# Mutating a minibinder against PilT

The target is the twitching motility protein PilT from Bacillota, possibly a single domain of it: MIKLVCGKKGTGKTKRLIKMANESAKESLGDIVFIDSDVKYMLDLNHKIRYINAMEFEVKGIEMFHGFLCGLIAEDYDIEKIYIDAVYKIVDIDLSLLPEYIQRLESLANKFKIDFILSLNIEEKDIPESIRKYVI

The starting design is a 66-residue minibinder: MAEFKRKQEELFKAVAPNARNGFAFRAYLKGLLILLDEGIITKEELEESFNIVVDRTIEEYRRRNQ

Here is the predicted structure of the unmutated complex.
């Protein structure tokens, strides 16, 4: 399953993602991963959550980040949910390519029964229509 | 390739700032190998990416430990 949290920077998206991740960690039987591009939120996360700072790795761009997600799944078969804060900073793609990228993530999600929850520093009105159905 | 992978994973573990980073480093390397196997990157691109991450990790370790 794919879920998108949209809005301009400073609209509480990261806090909402952290709250969702912490609630999932309390209720989940599987592993929860939180991927961030900034280390300042690590202390706000439940200690059970696998925290990853994407800036420590060469995971910029669609292909490298996709490979990284595949690597996470290969390393931990018990992953249930992956939260990705500010995904647009990591993949750095043109907005017109975002639907194709979301489709690739949905394929992974369906194959491995993983939920992806992404934040975007983009208002919902500016998101391509085809993927607005994933906005929560 | 298997021996190279093991040796580099051991290096990452030795220089990583804490045990939490070990999972991420192993996932990163597996990701590079997956991309290589799928033909998305070359061996040279894998080595370049890995070496950058290793150098960055060593610099950070030295900075923290003076």
């Amino acid at each position: 399953m794919i879920k998108l949290v949209c809005g301009k920077k400073g609209t509480g998206k990261t806090k909402r993602l952290i709250k969702m991740a912490n609630e999932s960690a309390k209720e989940s039987l599987g592993d929860i991963v939180f991927i961030d591009s900034d280390v300042k939120y690590m202390l706000d996360l439940n200690h059970k959550i696998r925290y990853i700072n994407a800036m420590e790795f060469e995971v910029k761009g669609i292909e490298m980040f996709h490979g990284f997600l595949c690597g996470l799944i290969a390393e931990d078969y018990d992953i249930e949910k992956i939260y990705i804060d500010a995904v647009y900073k990591i993949v750095d793609i043109d907005l017109s390519l975002l639907p194709e990228y979301i489709q690739r993530l949905e394929s992974l999600a369906n194959k491995f029964k993983i939920d992806f929850i992404l934040s975007l520093n983009i208002e919902e009105k500016d998101i391509p229509e085809s993927i607005r159905k994933y906005v929560i | 390739m298997a021996e190279f992978k093991r040796k580099q994973e051991e290096l990452f573990k030795a220089v990583a700032p804490n045990a939490r980073n070990g999972f991420a480093f192993r996932a990163y390397l597996k990701g590079l190998l997956i991309l290589l196997d799928e033909g998305i990157i070359t061996k040279e691109e894998l080595e370049e990416s890995f070496n950058i991450v290793v150098d960055r990790t060593i610099e950070e370790y030295r900075r923290r430990n003076q």

The site runs from target Arg50 to Asp76. It combines hydrophobic residues, including Ile52, Phe57, Met64, Phe68 and Leu72, with acidic ones such as Glu56, Glu58 and Glu75. Binder helix 2 lies across this surface, while helix 3 meets the target loop carrying Phe57 and Glu58.

All structures here are predicted, and every binding outcome is computed from them rather than measured. Each mutant is made from and compared with the reference, the best design so far.

## 1. p.Leu32Phe/p.Ser49Met

Binder Leu32, in helix 2, rests against target Met64, and binder Ser49, in helix 3, grazes target Glu58 and Met64. For this mutant, predicted binding is far worse, and the starting design remains the reference.

No reliable placement on the target emerges, so there are no new contacts to read. Two larger side chains may crowd target Met64, but neither can be blamed alone.

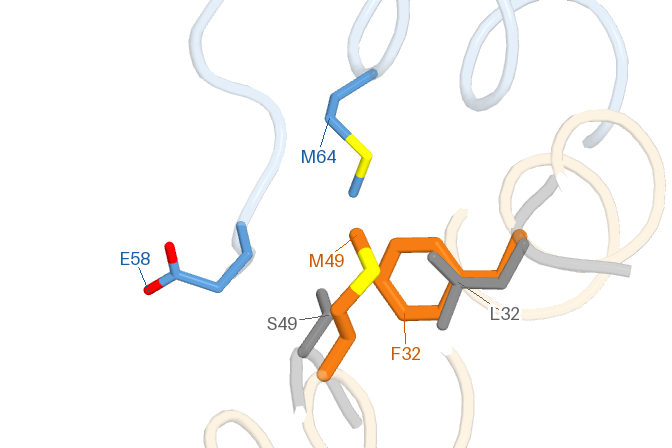
The p.Leu32Phe/p.Ser49Met mutant is laid onto the earlier pose, with old side chains gray, new ones orange, and target Glu58 and Met64 blue. The close-ups each come from a single predicted structure, whose polar contacts are dashed; the text follows the consensus of the predictions, so the two can differ.

## 2. p.Ser49Asn/p.Thr57Val

In binder helix 3, Ser49 lightly brushes target Glu58 and Met64, while Thr57 has no lasting contact. With these mutations, the reference is predicted to be outperformed as a binder, and both carry forward.

Binder Asn49 hydrogen-bonds to the backbone of target Glu58, plausibly because its amide reaches farther than the serine hydroxyl. Binder Val57 stays off the interface, though its share of the gain cannot be separated.

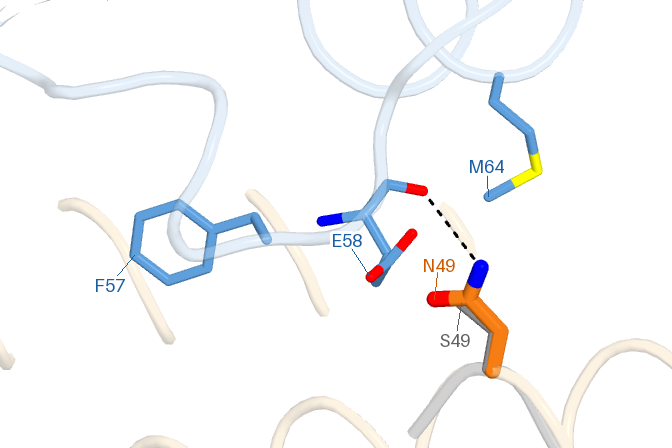
The p.Ser49Asn mutation is shown beside target Phe57, Glu58 and Met64.

## 3. p.Asn18Lys

Binder Asn18, in helix 1, makes no consistent contact with the target. The computed verdict is about neutral for binding, and the mutation is not kept.

The lysine also finds no partner, which may explain why extra positive charge brings nothing despite the acidic site. Packing against target Glu58 shifts from binder Arg56 to Tyr28.

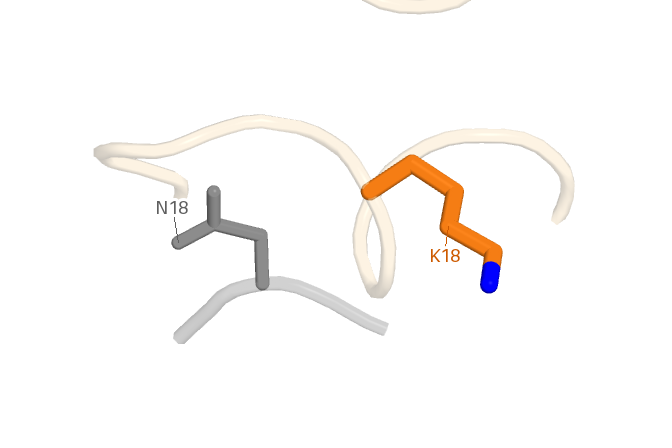
For p.Asn18Lys, the old binder is laid onto the new pose, with no target residue near enough to draw.

## 4. p.Lys30Phe

Binder Lys30, in helix 2, lies against target Ala74 and Glu75 and forms a salt bridge with the latter. The model says this mutation weakens the interface, so Lys30 stays.

The ring touches the same two residues, and binder Ala27 gains contact with target Phe68, but the salt bridge is gone. Nonpolar packing seems a poor substitute for charge pairing beside a carboxylate.

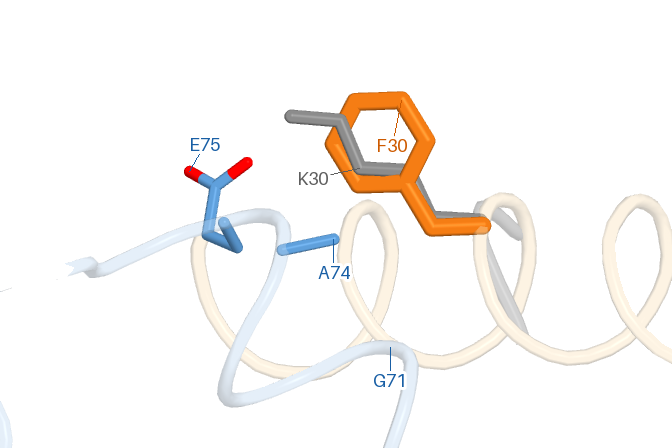
The p.Lys30Phe mutation appears with target Gly71, Ala74 and Glu75.

## 5. p.Arg20Phe

Binder Arg20, in the loop before helix 2, only skims target Met42 and Tyr51. This mutant is expected to bind worse, and the reference stands.

Phenylalanine makes no stable contact. Such faint lost contacts hardly explain the result, though removing a positive charge near an acidic surface may contribute.

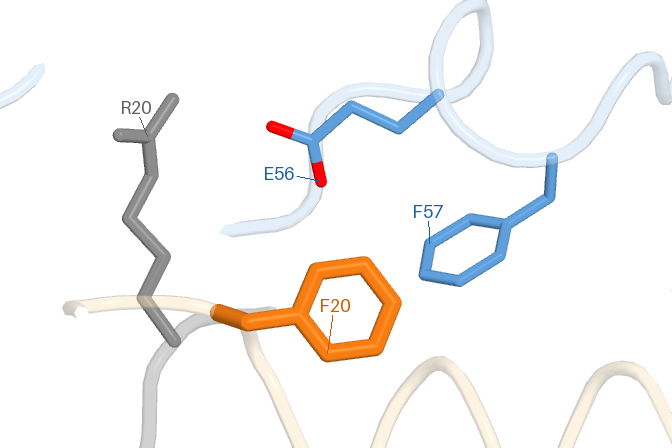
For p.Arg20Phe, the old binder is laid onto the new pose near target Glu56 and Phe57.

## 6. p.Val53Ala

Binder Val53, in helix 3, sits against target Phe57 and Glu58. With alanine here, the reference is roughly matched in predicted binding and is not replaced.

Alanine loses both contacts, while binder Tyr28 picks up packing against target Glu58. The valine's contacts appear dispensable, or else are compensated.

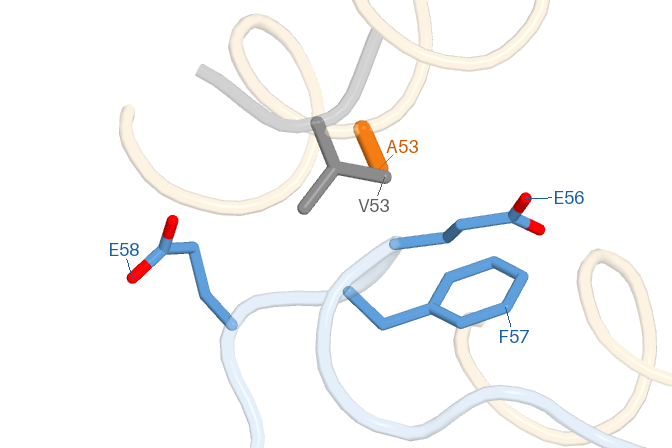
The p.Val53Ala mutation is drawn with target Glu56, Phe57 and Glu58.

## 7. p.Gln8Met

Binder Gln8, in helix 1, has no persistent target partner. The computed verdict is stabilizing for binding, and Met8 joins the reference.

Methionine does not engage the target either, so the contacts leave the gain unexplained. Better packing within the binder is one possibility.

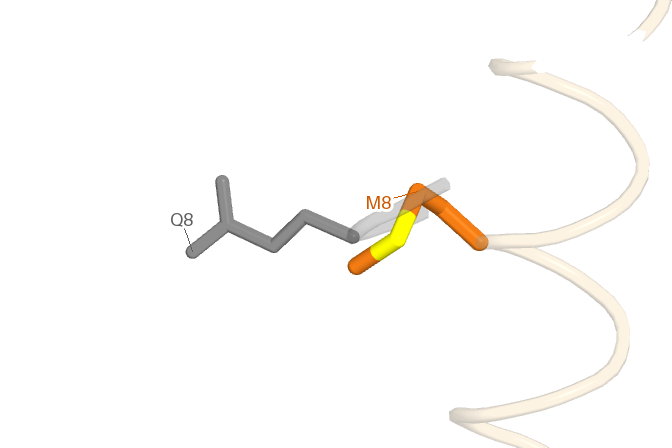
The p.Gln8Met mutation is shown with no target residue close enough to draw.

## 8. p.Phe23Leu

Binder Phe23, early in helix 2, nestles among target Arg50, Ile52, Leu72, Glu75 and Asp76. The model says leucine greatly weakens the interface, and the mutation is dropped.

Leucine still reaches target Arg50, Leu72 and Glu75 but not Ile52 or Asp76, and binder Lys30 loses target Ala74. New contacts from binder Ala27 to target Phe68 and binder Leu32 to target Met64 do not compensate. A broad, flat ring probably fills this spot better than a smaller branched chain.

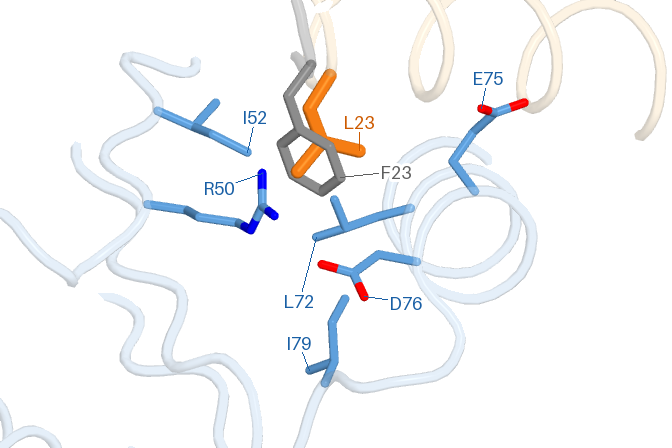
The p.Phe23Leu mutation sits among target Arg50, Ile52, Leu72, Glu75, Asp76 and Ile79.

## 9. p.Val53Leu

Binder Val53 touches Phe57 and Glu58 of the target loop. For the leucine mutant, modelled binding is far worse, so valine remains.

Leucine keeps only target Phe57. Binder Phe25 loses that same ring, and binder Asn49 loses its hydrogen bond to target Glu58, although binder Tyr28 gains contact there. Since alanine is tolerated, the likely problem is excess bulk displacing neighbours.

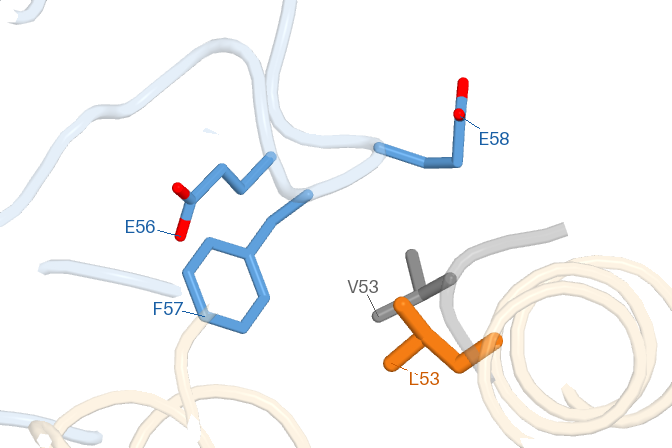
The p.Val53Leu mutation appears beside target Glu56, Phe57 and Glu58.

## 10. p.Glu48Arg/p.Asn49Ala

In binder helix 3, Glu48 has no regular contact, while Asn49 hydrogen-bonds to the backbone of target Glu58. Against this mutant, the reference is predicted to remain the better binder.

Binder Arg48 finds no partner, and Ala49 merely grazes target Glu58 and Met64. Target Glu56 loses a salt bridge with binder Arg20, packing with Arg56 and its proximity to the like-charged Glu60. Binder Arg20 now meets target Met42, and binder Tyr28 touches target Glu58 and bonds to its backbone. Losing the amide is a plausible cause, but is not isolated.

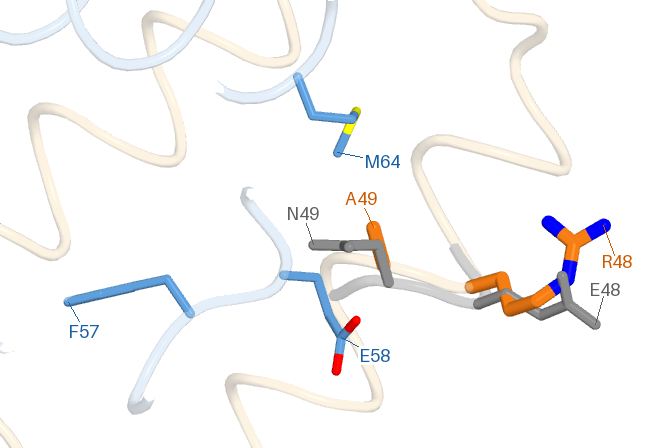
The p.Glu48Arg/p.Asn49Ala mutations are shown with target Phe57, Glu58 and Met64.

## 11. p.Leu35Ser

Binder Leu35, in helix 2, covers Glu63, Met64 and Gly67 on a target helix. The computed verdict is strongly destabilizing for binding, and leucine is retained.

Serine scarcely reaches target Glu63 and Gly67, and binder Tyr28 loses target Val59. Glycine leaves a hollow on a helix surface, which leucine presumably fills and a small polar side chain cannot.

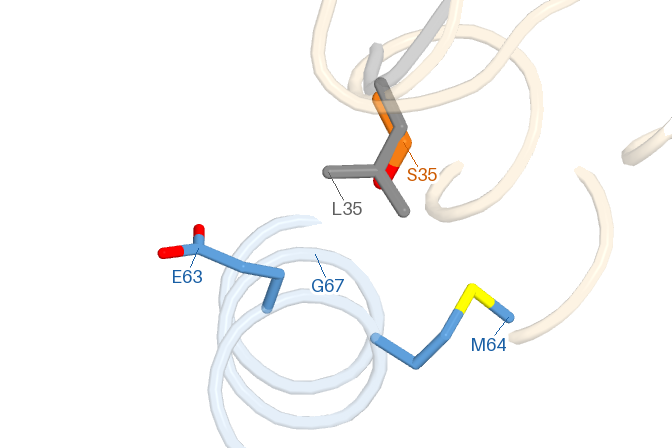
The p.Leu35Ser mutation faces target Glu63, Met64 and Gly67.

## 12. p.Phe25His/p.Tyr28Phe

In binder helix 2, Phe25 leans on target Phe57, and Tyr28 contacts target Phe57, Val59 and Phe68. The model says this pair severely weakens the interface, so neither is kept.

Binder His25 still meets target Phe57, while binder Phe28 trades target Val59 for Met64, which binder Asn49 also now touches. Target Glu56 loses its salt bridge with binder Arg20 and its closeness to binder Glu60. The more polar histidine, the missing tyrosine hydroxyl, or both could be responsible.

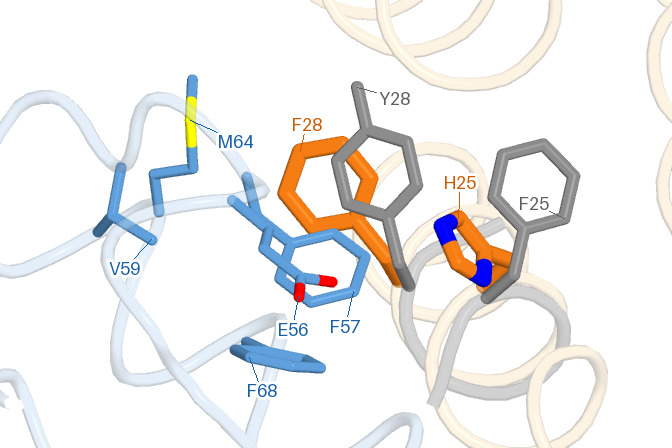
The p.Phe25His/p.Tyr28Phe mutations appear with target Glu56, Phe57, Val59, Met64 and Phe68.

## 13. p.Phe25Trp

Binder Phe25 makes an aromatic contact with target Phe57. For the tryptophan mutant, predicted binding is worse, and the reference is unchanged.

Tryptophan preserves the contact, but target Glu56 no longer lies against binder Arg56 or near binder Glu60. The larger ring may nudge helix 3 away from the target.

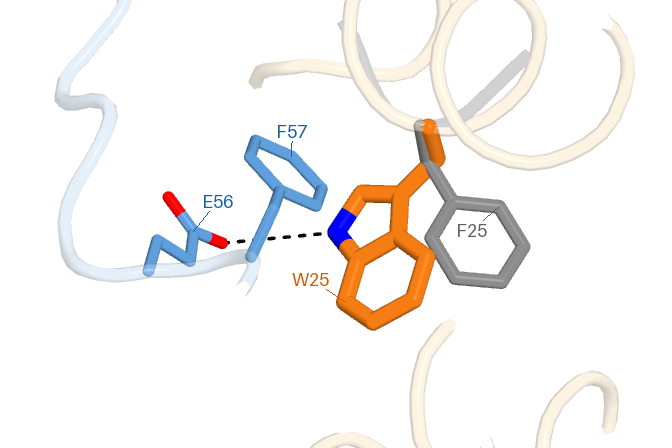
The p.Phe25Trp mutation is drawn beside target Glu56 and Phe57.

## 14. p.Phe25Leu

Binder Phe25, the partner of target Phe57, now becomes aliphatic. The reference is expected to stay the better binder and is retained.

Leucine also touches target Phe57. The hydrogen bond to the target Glu58 backbone passes from binder Asn49 to Tyr28, and binder Arg56 loses its bond to target Met55 and its packing with target Glu56. With larger and smaller replacements both faring worse, phenylalanine's shape seems to position the surrounding contacts.

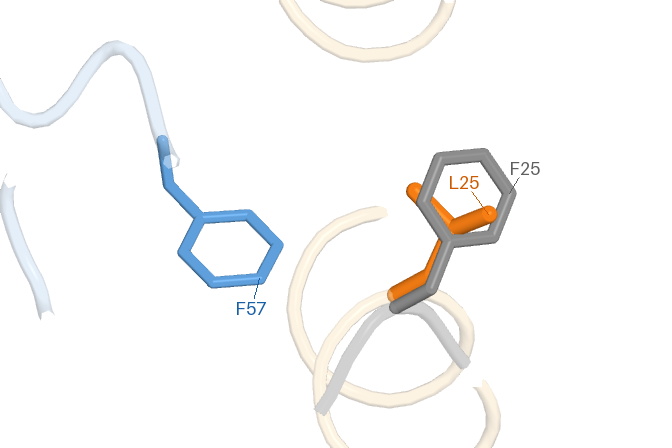
The p.Phe25Leu mutation is shown against target Phe57.

## 15. p.Asn49Asp

Binder Asn49 hydrogen-bonds to the backbone of target Glu58. The computed verdict on aspartate is heavily destabilizing for binding, and asparagine stays.

The mutant has no trustworthy bound pose. Aspartate is similar in size but lacks the amide hydrogen-bond donor and brings negative charge beside target Glu58. Either difference could account for the loss.

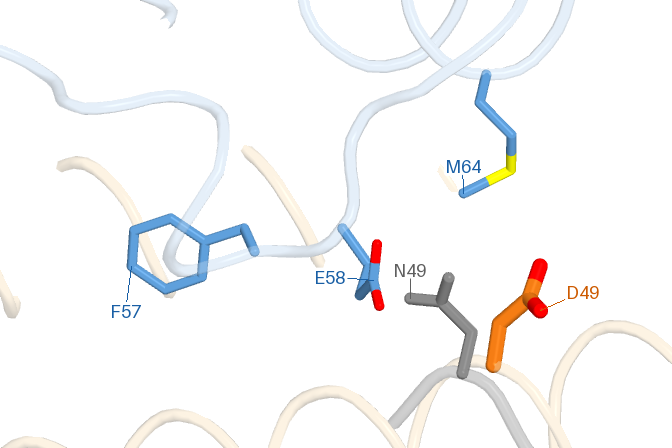
The p.Asn49Asp mutation appears with target Phe57, Glu58 and Met64.

## 16. p.Gly22Ala

Binder Gly22, at the start of helix 2, has no sustained target contact. The model says alanine greatly strengthens the interface, and this mutant becomes the reference.

Alanine itself stays off the target. However, binder Asn21 and Arg56 gain hydrogen bonds to the backbones of target Tyr51 and Glu56 respectively, and binder Leu32 settles against target Met64. Binder Arg20 and Arg26 lose salt bridges to target Glu56 and Glu75, and binder Phe23 loses target Ile52. Alanine favors helices more than glycine does, so it may steady this turn and reposition its neighbours.

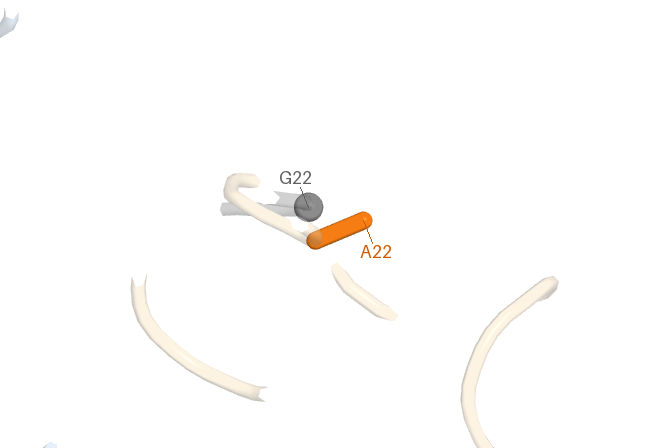
The p.Gly22Ala mutation is shown with no target residue within drawing range.

## 17. p.Arg56Leu

Binder Arg56, in helix 3, hydrogen-bonds to the backbones of target Met55 and Glu56, lies along the latter, and forms a salt bridge with target Glu58. For this mutant, computed binding is far worse, so arginine remains.

No dependable complex is predicted. Leucine offers neither charge nor side-chain hydrogen bonds, so it probably removes a polar anchor.

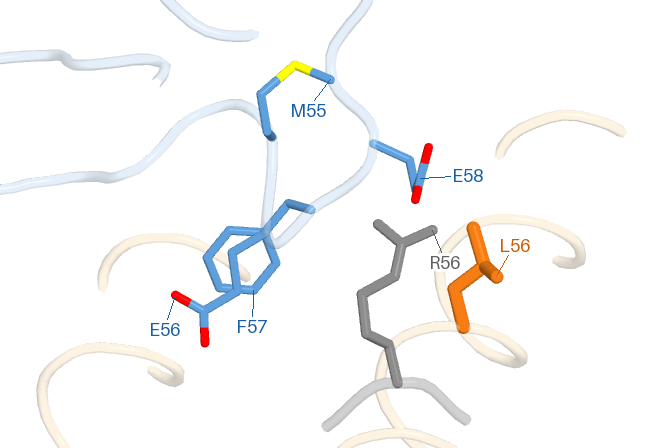
The p.Arg56Leu mutation is drawn with target Met55, Glu56, Phe57 and Glu58.

## 18. p.Phe23Ile/p.Lys30Leu

Binder Phe23 contacts target Arg50, Leu72, Glu75 and Asp76, while binder Lys30 touches target Ala74 and pairs with Glu75. Against this mutant, the reference is predicted to be much the better binder and is kept.

The mutant cannot be placed with confidence. Losing both ring and charge echoes the single mutations at these positions, though their separate effects here are unknown.

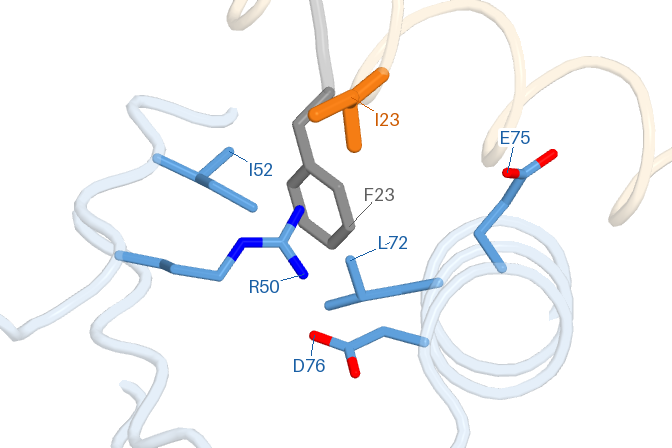
The p.Phe23Ile mutation appears among target Arg50, Ile52, Leu72, Glu75 and Asp76.

## What the predictions favor

The best design carries p.Gln8Met/p.Gly22Ala/p.Ser49Asn/p.Thr57Val: MAEFKRKMEELFKAVAPNARNAFAFRAYLKGLLILLDEGIITKEELEENFNIVVDRVIEEYRRRNQ

Its interface is modelled with confidence, and it is predicted to bind far better than the start.

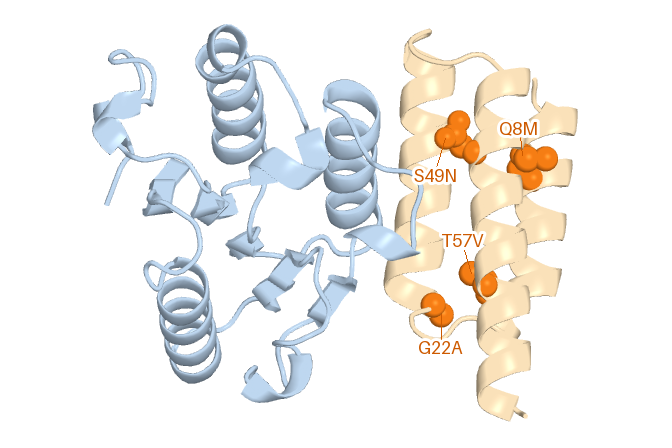
The whole final complex shows the target in pale blue and the binder in pale orange, with side chains that differ from the start as orange spheres.

On binder helix 2, the predictions favor closely fitted hydrophobic side chains: Phe23 by target Leu72, Phe25 on target Phe57, and Leu35 over target Met64 and Gly67. Binder Tyr28 and Leu32 also line the interface, though neither is tested alone.

Around this core, they favor positive binder residues with definite partners, Lys30 for target Glu75 and Arg56 for target Glu58 and the nearby backbone. A neutral amide suits binder position 49, although the final model shows it packing against target Glu58 and Met64 without the earlier hydrogen bond. Outside the contact surface, binder Ala22 and Met8 help, possibly by supporting the fold.

The predictions disfavor extra bulk at binder position 53, negative charge at 49, a small polar residue at 35, the tested replacements for either phenylalanine, and hydrophobic substitutes for Arg20, Lys30 or Arg56.